# Shaping a minibinder for an archaeal DUF424 protein

A glutamine in one of the target's strands meets two parts of the starting minibinder at once: it pairs with the backbone of a binder strand and lies against a phenylalanine from a binder helix. The target is a DUF424 family protein from Archaea.

Target sequence: MSSMRCEKTGETRMNFIVCAKQGPHANILVVTDADLIGKVIEEGKLQLDLTKKFYQGEEKTKDKVKVMLSTCSHLHLTGKGAVAIGVEMELVNSDKILYVNGVPHAQVIVEN

Starting binder: RKIYNIPPPPGIYAKGKADEETFDRWLNAVKKILEKEVSEKKAEEIVKDLKELFQELWEELQQ

Computed backbone of the complex, before any changes:
Amino acid sequence: MSSMRCEKTGETRMNFIVCAKQGPHANILVVTDADLIGKVIEEGKLQLDLTKKFYQGEEKTKDKVKVMLSTCSHLHLTGKGAVAIGVEMELVNSDKILYVNGVPHAQVIVEN
Amino acid sequence: RKIYNIPPPPGIYAKGKADEETFDRWLNAVKKILEKEVSEKKAEEIVKDLKELFQELWEELQQ
Repeated sequence: MSSMRCEKTGETRMNFIVCAKQGPHANILVVTDADLIGKVIEEGKLQLDLTKKFYQGEEKTKDKVKVMLSTCSHLHLTGKGAVAIGVEMELVNSDKILYVNGVPHAQVIVEN
Repeated sequence: RKIYNIPPPPGIYAKGKADEETFDRWLNAVKKILEKEVSEKKAEEIVKDLKELFQELWEELQQ
């Protein structure tokens, strides 16, 4: 008997912290891997300072993030999971992803 | 729909204090990217929106 049955269905167990911000003509969705919130990631002169209130928000699943990203004008994505969603949805050009100590970041403007 | 990758805002992506000059340079860099694809008027509108959308972050960085 196999010690594992590998047919467990599942989404990733990673969740995201999401903040929607509204401006006069546009909205921005700030999406950050939940495990990165409150950290300062550094590499040389570069950093990702995720301690700022700018990154605070509500916890969302990947599926909910995808729905929210489909209707926003600006994306601010930080973390492997968040950026991968953007790449999967063809909103992020992988050549334009920036990294700090292995942590990806991308910012995108969408015009509909 | 059209999609534009833009550089990250200052103060998140670089160590050190983000000042008004570095923030303005970021906005100008975004404007130049956009002007290759849209009208100057549209590029200015988008940059004004970015300035307002990132106002909270800017204020936090001025500690």

All structures and binding effects described here are computed, not measured.

## Round 1

What does N5Q do in the binder's first strand?

Predicted binding improves, making this the running best. N5 only rests against target K96, whereas Q5 also reaches V92, N93 and V108 and hydrogen-bonds to the backbones of N93 and K96. The extra methylene probably brings the amide within bonding range.

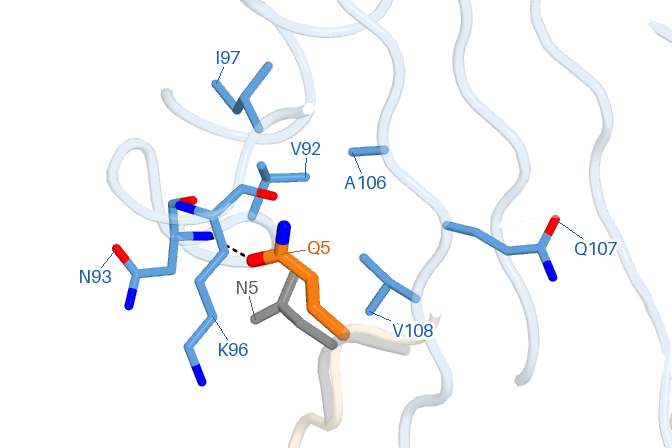
N5Q near target V92, N93, K96 and V108, with the old side chain gray, the new one orange and target residues blue. These views use one predicted model apiece and draw its polar contacts as dashes; the text counts only contacts that most of the models share.

## Round 2

How does the loop combination P9G/I12V/Y13D fare?

It ranks worse and is dropped. G9 loses proline's contact with target H76, and position 12 trades target Y55 for L48 and H105. D13 gives up tyrosine's backbone bond to target Q47 and its packing against L46, L98 and V100. Aspartate seems ill suited to that nonpolar patch, though no change is isolated.

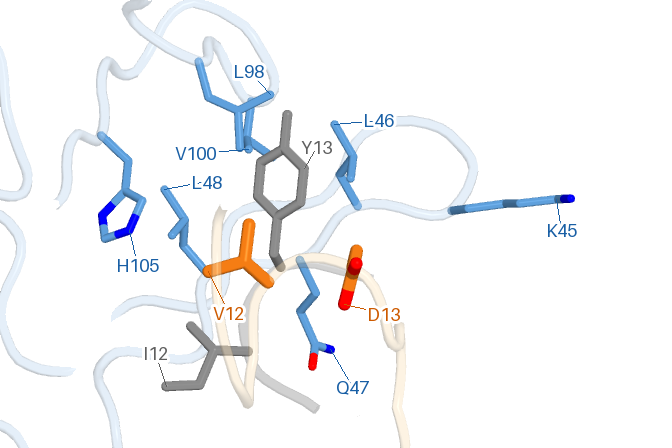
I12V and Y13D among target L46, Q47, L48, L98, V100 and H105.

## Round 3

What follows from K42W/E60W/L61P in the binder's second helix?

Computed binding goes down sharply, so the running best stands. W42 settles against target I109 and E111, but W60 loses glutamate's contacts with target K52 and K53 and its hydrogen bonds to the backbones of K53 and F54. Proline may also distort the helix end. These effects cannot be separated here.

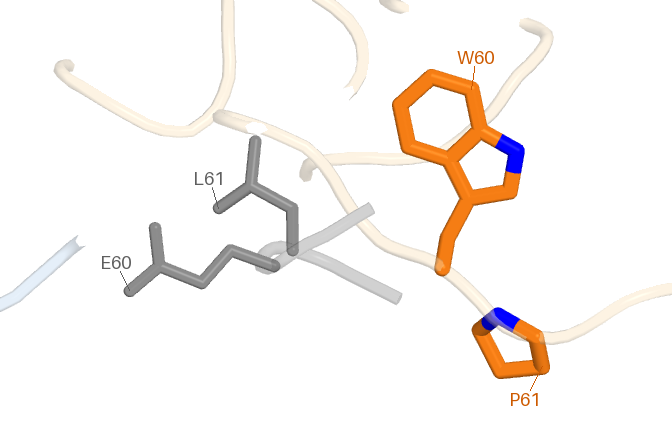
E60W and L61P, with the old binder laid onto the new pose.

## Round 4

Does A14Q, in the binder's loop, alter the prediction?

It is predicted to be neutral and is not kept. Alanine and glutamine both merely graze target K45, L46 and Q47, so the longer side chain apparently finds nothing more to hold.

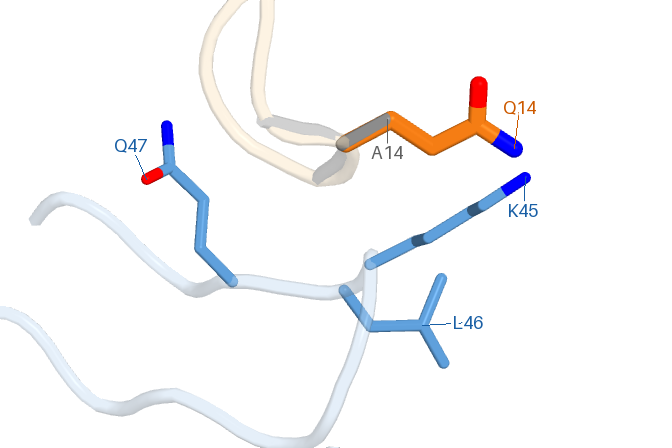
A14Q beside target K45, L46 and Q47.

## Round 5

What happens when Y4F removes a hydroxyl from the binder's strand?

The design ranks better and becomes the running best. F4 keeps the backbone bond to target I109 but loses tyrosine's packing there and its hydrogen bond to E111. Binder I46 gains contact with target E111, while binder Q5 leaves target V108. These contacts do not clearly explain the gain.

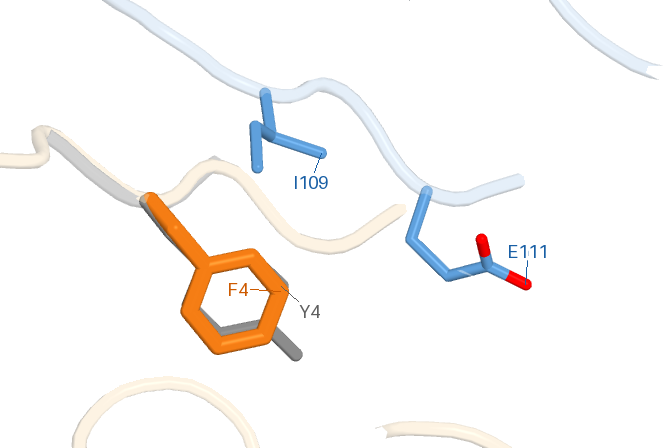
Y4F beside target I109 and E111.

## Round 6

How does I6L, a swap of isomers in the same strand, compare?

Predicted binding is much weaker, and I6 stays. Both residues lie against target Q107 and I109 and pair with Q107's backbone. Some contacts appear elsewhere, but binder P8, P9 and G11 lose theirs with target H105, H76 and Q47, respectively. Isoleucine branches next to the backbone, which may better support the strand.

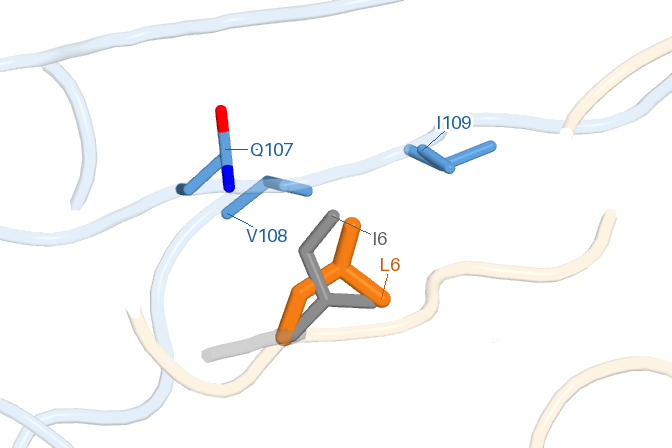
I6L against target Q107, V108 and I109.

## Round 7

What is the effect of K2R at the start of that strand?

Predicted binding is essentially unchanged, so K2 remains. Either residue forms a backbone hydrogen bond with target E111, an interaction that probably cares little which basic side chain is attached.

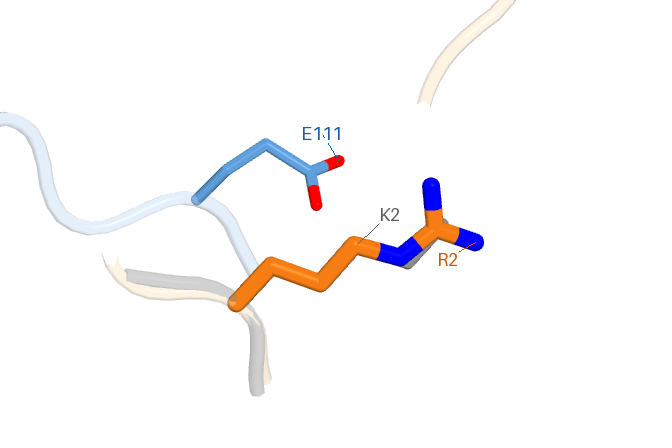
K2R next to target E111.

## Round 8

Where does I12V/V38L/F54Y, spanning two loops and the second helix, leave the design?

Computed binding goes up, and all three changes join the running best. Binder Y54 preserves the ring's packing against target I28, F54 and H76 and adds hydrogen bonds to H76 and Q107. Tyrosine plausibly suits this partly polar surface.

Binder L38 also reaches target E111, where V38 had no lasting contact, and position 12 moves from target Y55 to H76. No single change can take the credit.

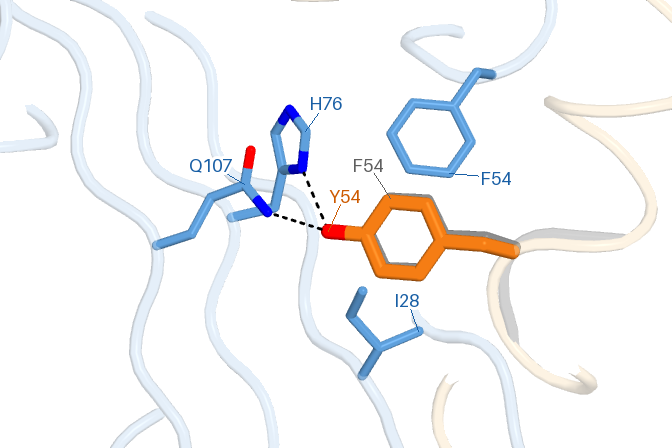
Binder F54Y among target I28, F54, H76 and Q107.

## Round 9

What does I6L do on this updated background?

It is again predicted to be strongly deleterious and is discarded. Leucine retains the contacts with target Q107 and I109, but this time binder I46 loses target I109 and E111, and binder L53 loses target A26. Since the surrounding losses differ between attempts, isoleucine's shape is the likelier common factor.

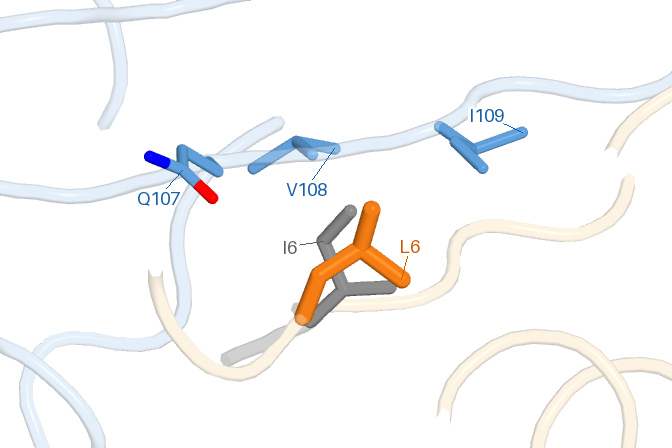
I6L alongside target Q107, V108 and I109.

## Round 10

How does the second helix respond to K42R?

The design ranks about the same, and K42 is retained. Both side chains lean on target E111 and form a salt bridge with it, suggesting that either positive group serves.

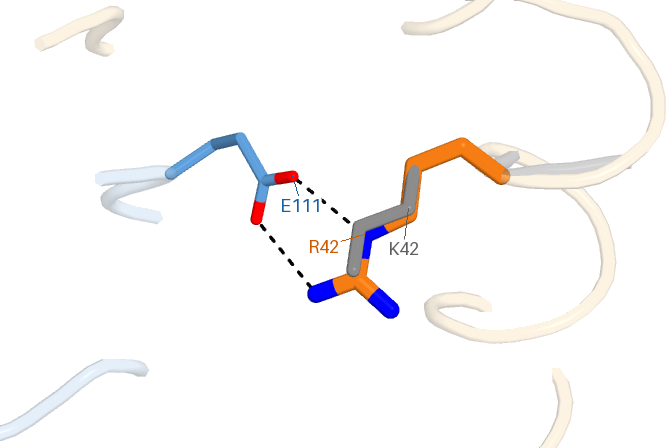
K42R beside target E111.

## Round 11

What comes of Y13S/E45M/E60Q, across the loop and second helix?

Predicted binding is greatly reduced, and none is kept. S13 loses tyrosine's packing against target L46, L98 and V100, along with hydrogen bonds to the backbones of Q47 and Y99. Q60 still bonds to target F54's backbone but loses the bond to K53 and the contact with K52. Binder position 45 stays off the target, leaving the other two changes as the main suspects.

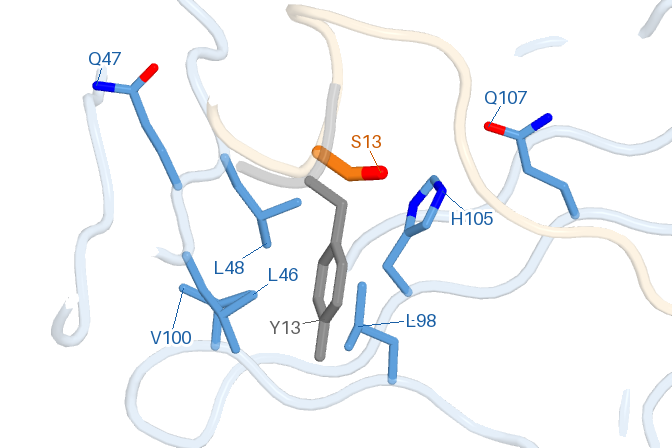
Y13S near target L46, Q47, L98 and V100.

## Round 12

How does K42V/Y54E/E60A, all in the second helix, rank?

It ranks far worse, leaving the running best in place. V42 touches target E111 but cannot form lysine's salt bridge. E54 loses all of tyrosine's packing and hydrogen bonds, and A60 only brushes target K52, with no bonds to the target backbone. Any of these losses could contribute.

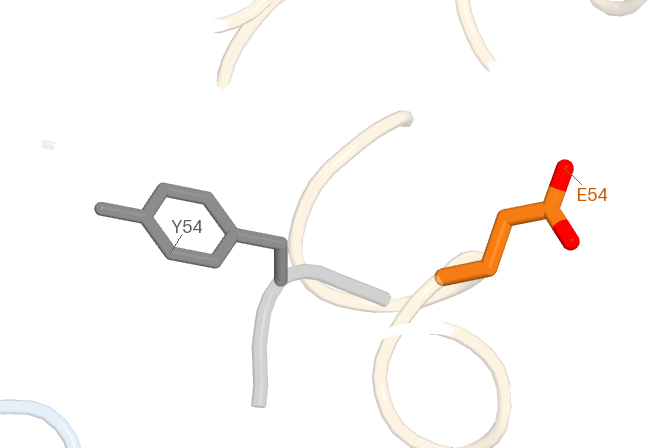
Y54E, with the old binder laid onto the new pose.

## Round 13

What does E60Q do alone?

Computed binding drops steeply, so E60 stays. Q60 touches target K53 but loses K52 and the hydrogen bonds to the backbones of target K53 and F54. A carboxylate probably accepts bonds from those backbone NH groups better than a neutral amide, especially beside lysines. This change could account for round 11, leaving the cost of Y13S unknown.

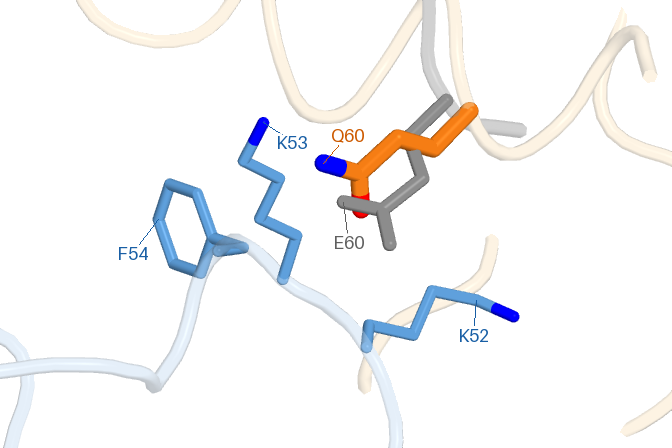
E60Q beside target K52, K53 and F54.

## Round 14

And what does E45M do alone?

This change is predicted to be neutral and is not adopted. Neither residue at this helix position holds a lasting target contact, so it probably contributes little in round 11.

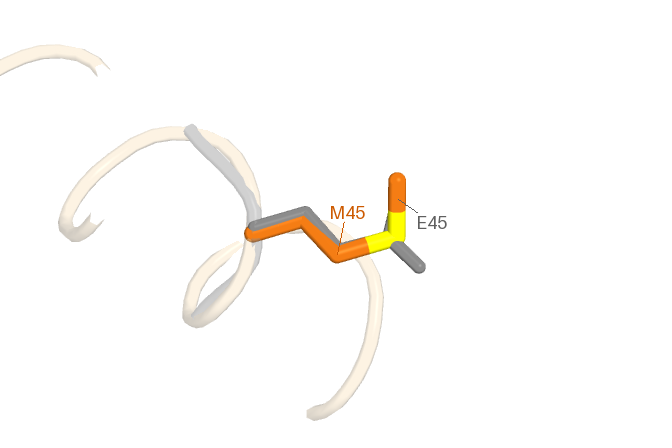
E45M, with no target residue close enough to draw.

## Round 15

Does Q62N, near the end of the second helix, make a difference?

Predicted binding stays about level, and Q62 remains. Neither amide engages the target consistently, which likely explains the indifference to length.

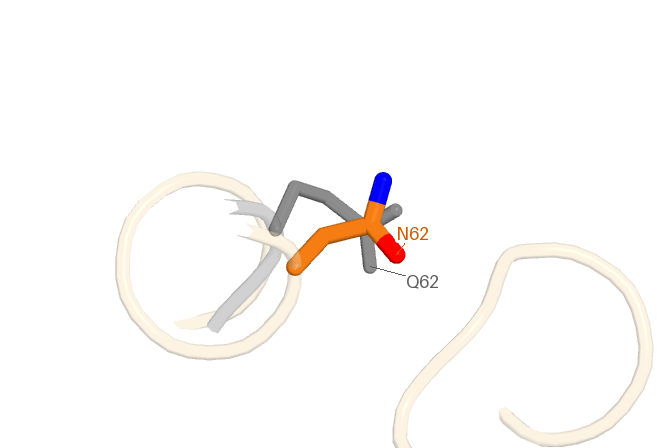
Q62N, with no target residue near enough to show.

## Round 16

What results from P7Q, just past the binder's strand?

Predicted binding is weaker, so P7 is kept. Proline skims target Q107, while glutamine skims both Q107 and L98, and neighboring binder residues gain contacts. The contacts do not explain the decline; proline's rigidity may help hold the loop's shape.

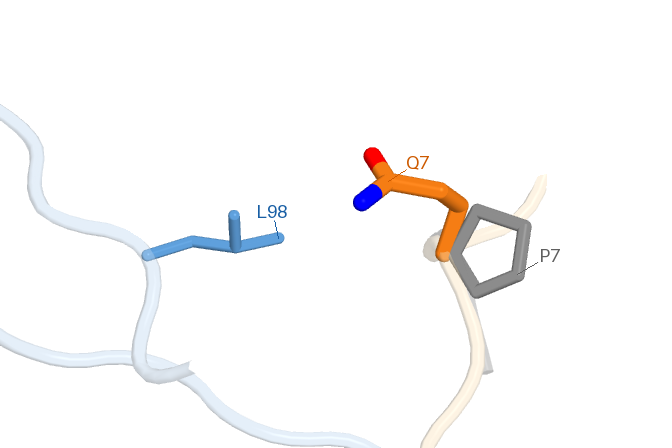
P7Q near target L98.

## Round 17

How does L57V play out in the second helix?

It is predicted to be deleterious and is left out. V57 keeps leucine's contact with target F54 and adds K21. Elsewhere, contacts shift both ways, with binder D49 and L53 losing target A26 and H74, respectively. Valine's lower helix propensity may be responsible.

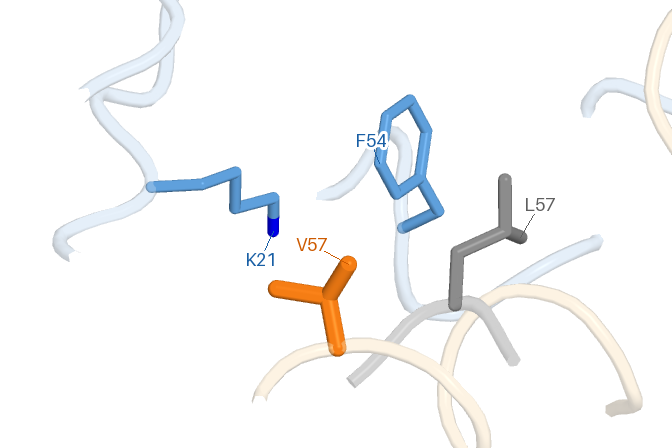
L57V beside target K21 and F54.

## The overall best

The round 8 design, carrying Y4F/N5Q/I12V/V38L/F54Y, ranks far better than the start, and its interface is confidently predicted.

Final binder: RKIFQIPPPPGVYAKGKADEETFDRWLNAVKKILEKELSEKKAEEIVKDLKELYQELWEELQQ

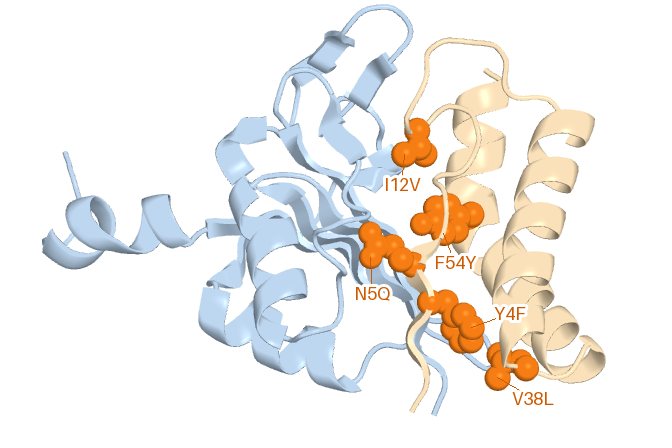
The final complex, with the target pale blue, the binder pale orange and side chains that differ from the start as orange spheres.

## What this target wants

The predictions favor a binder strand paired with target Q107, I109 and E111, carrying phenylalanine at 4, glutamine at 5 to reach the target backbone, and isoleucine at 6. In the following loop they favor proline at 7. Binder Y13 covers a nonpolar patch and binder K15 pairs with target E42, though neither is tested alone.

Along the binder's second helix, they favor leucine at 57 and glutamate at 60 to bond with the backbone of target K53 and F54. Tyrosine at 54 offers both packing and hydrogen bonds, and is favored in company with binder V12 and L38. Either lysine or arginine at 42 can pair with target E111.

Binder positions 2, 14, 45 and 62 tolerate the changes tried. The predictions argue against stripping the rings from 13 or 54, on evidence from combined changes, and most clearly against two seemingly conservative swaps, I6L and E60Q.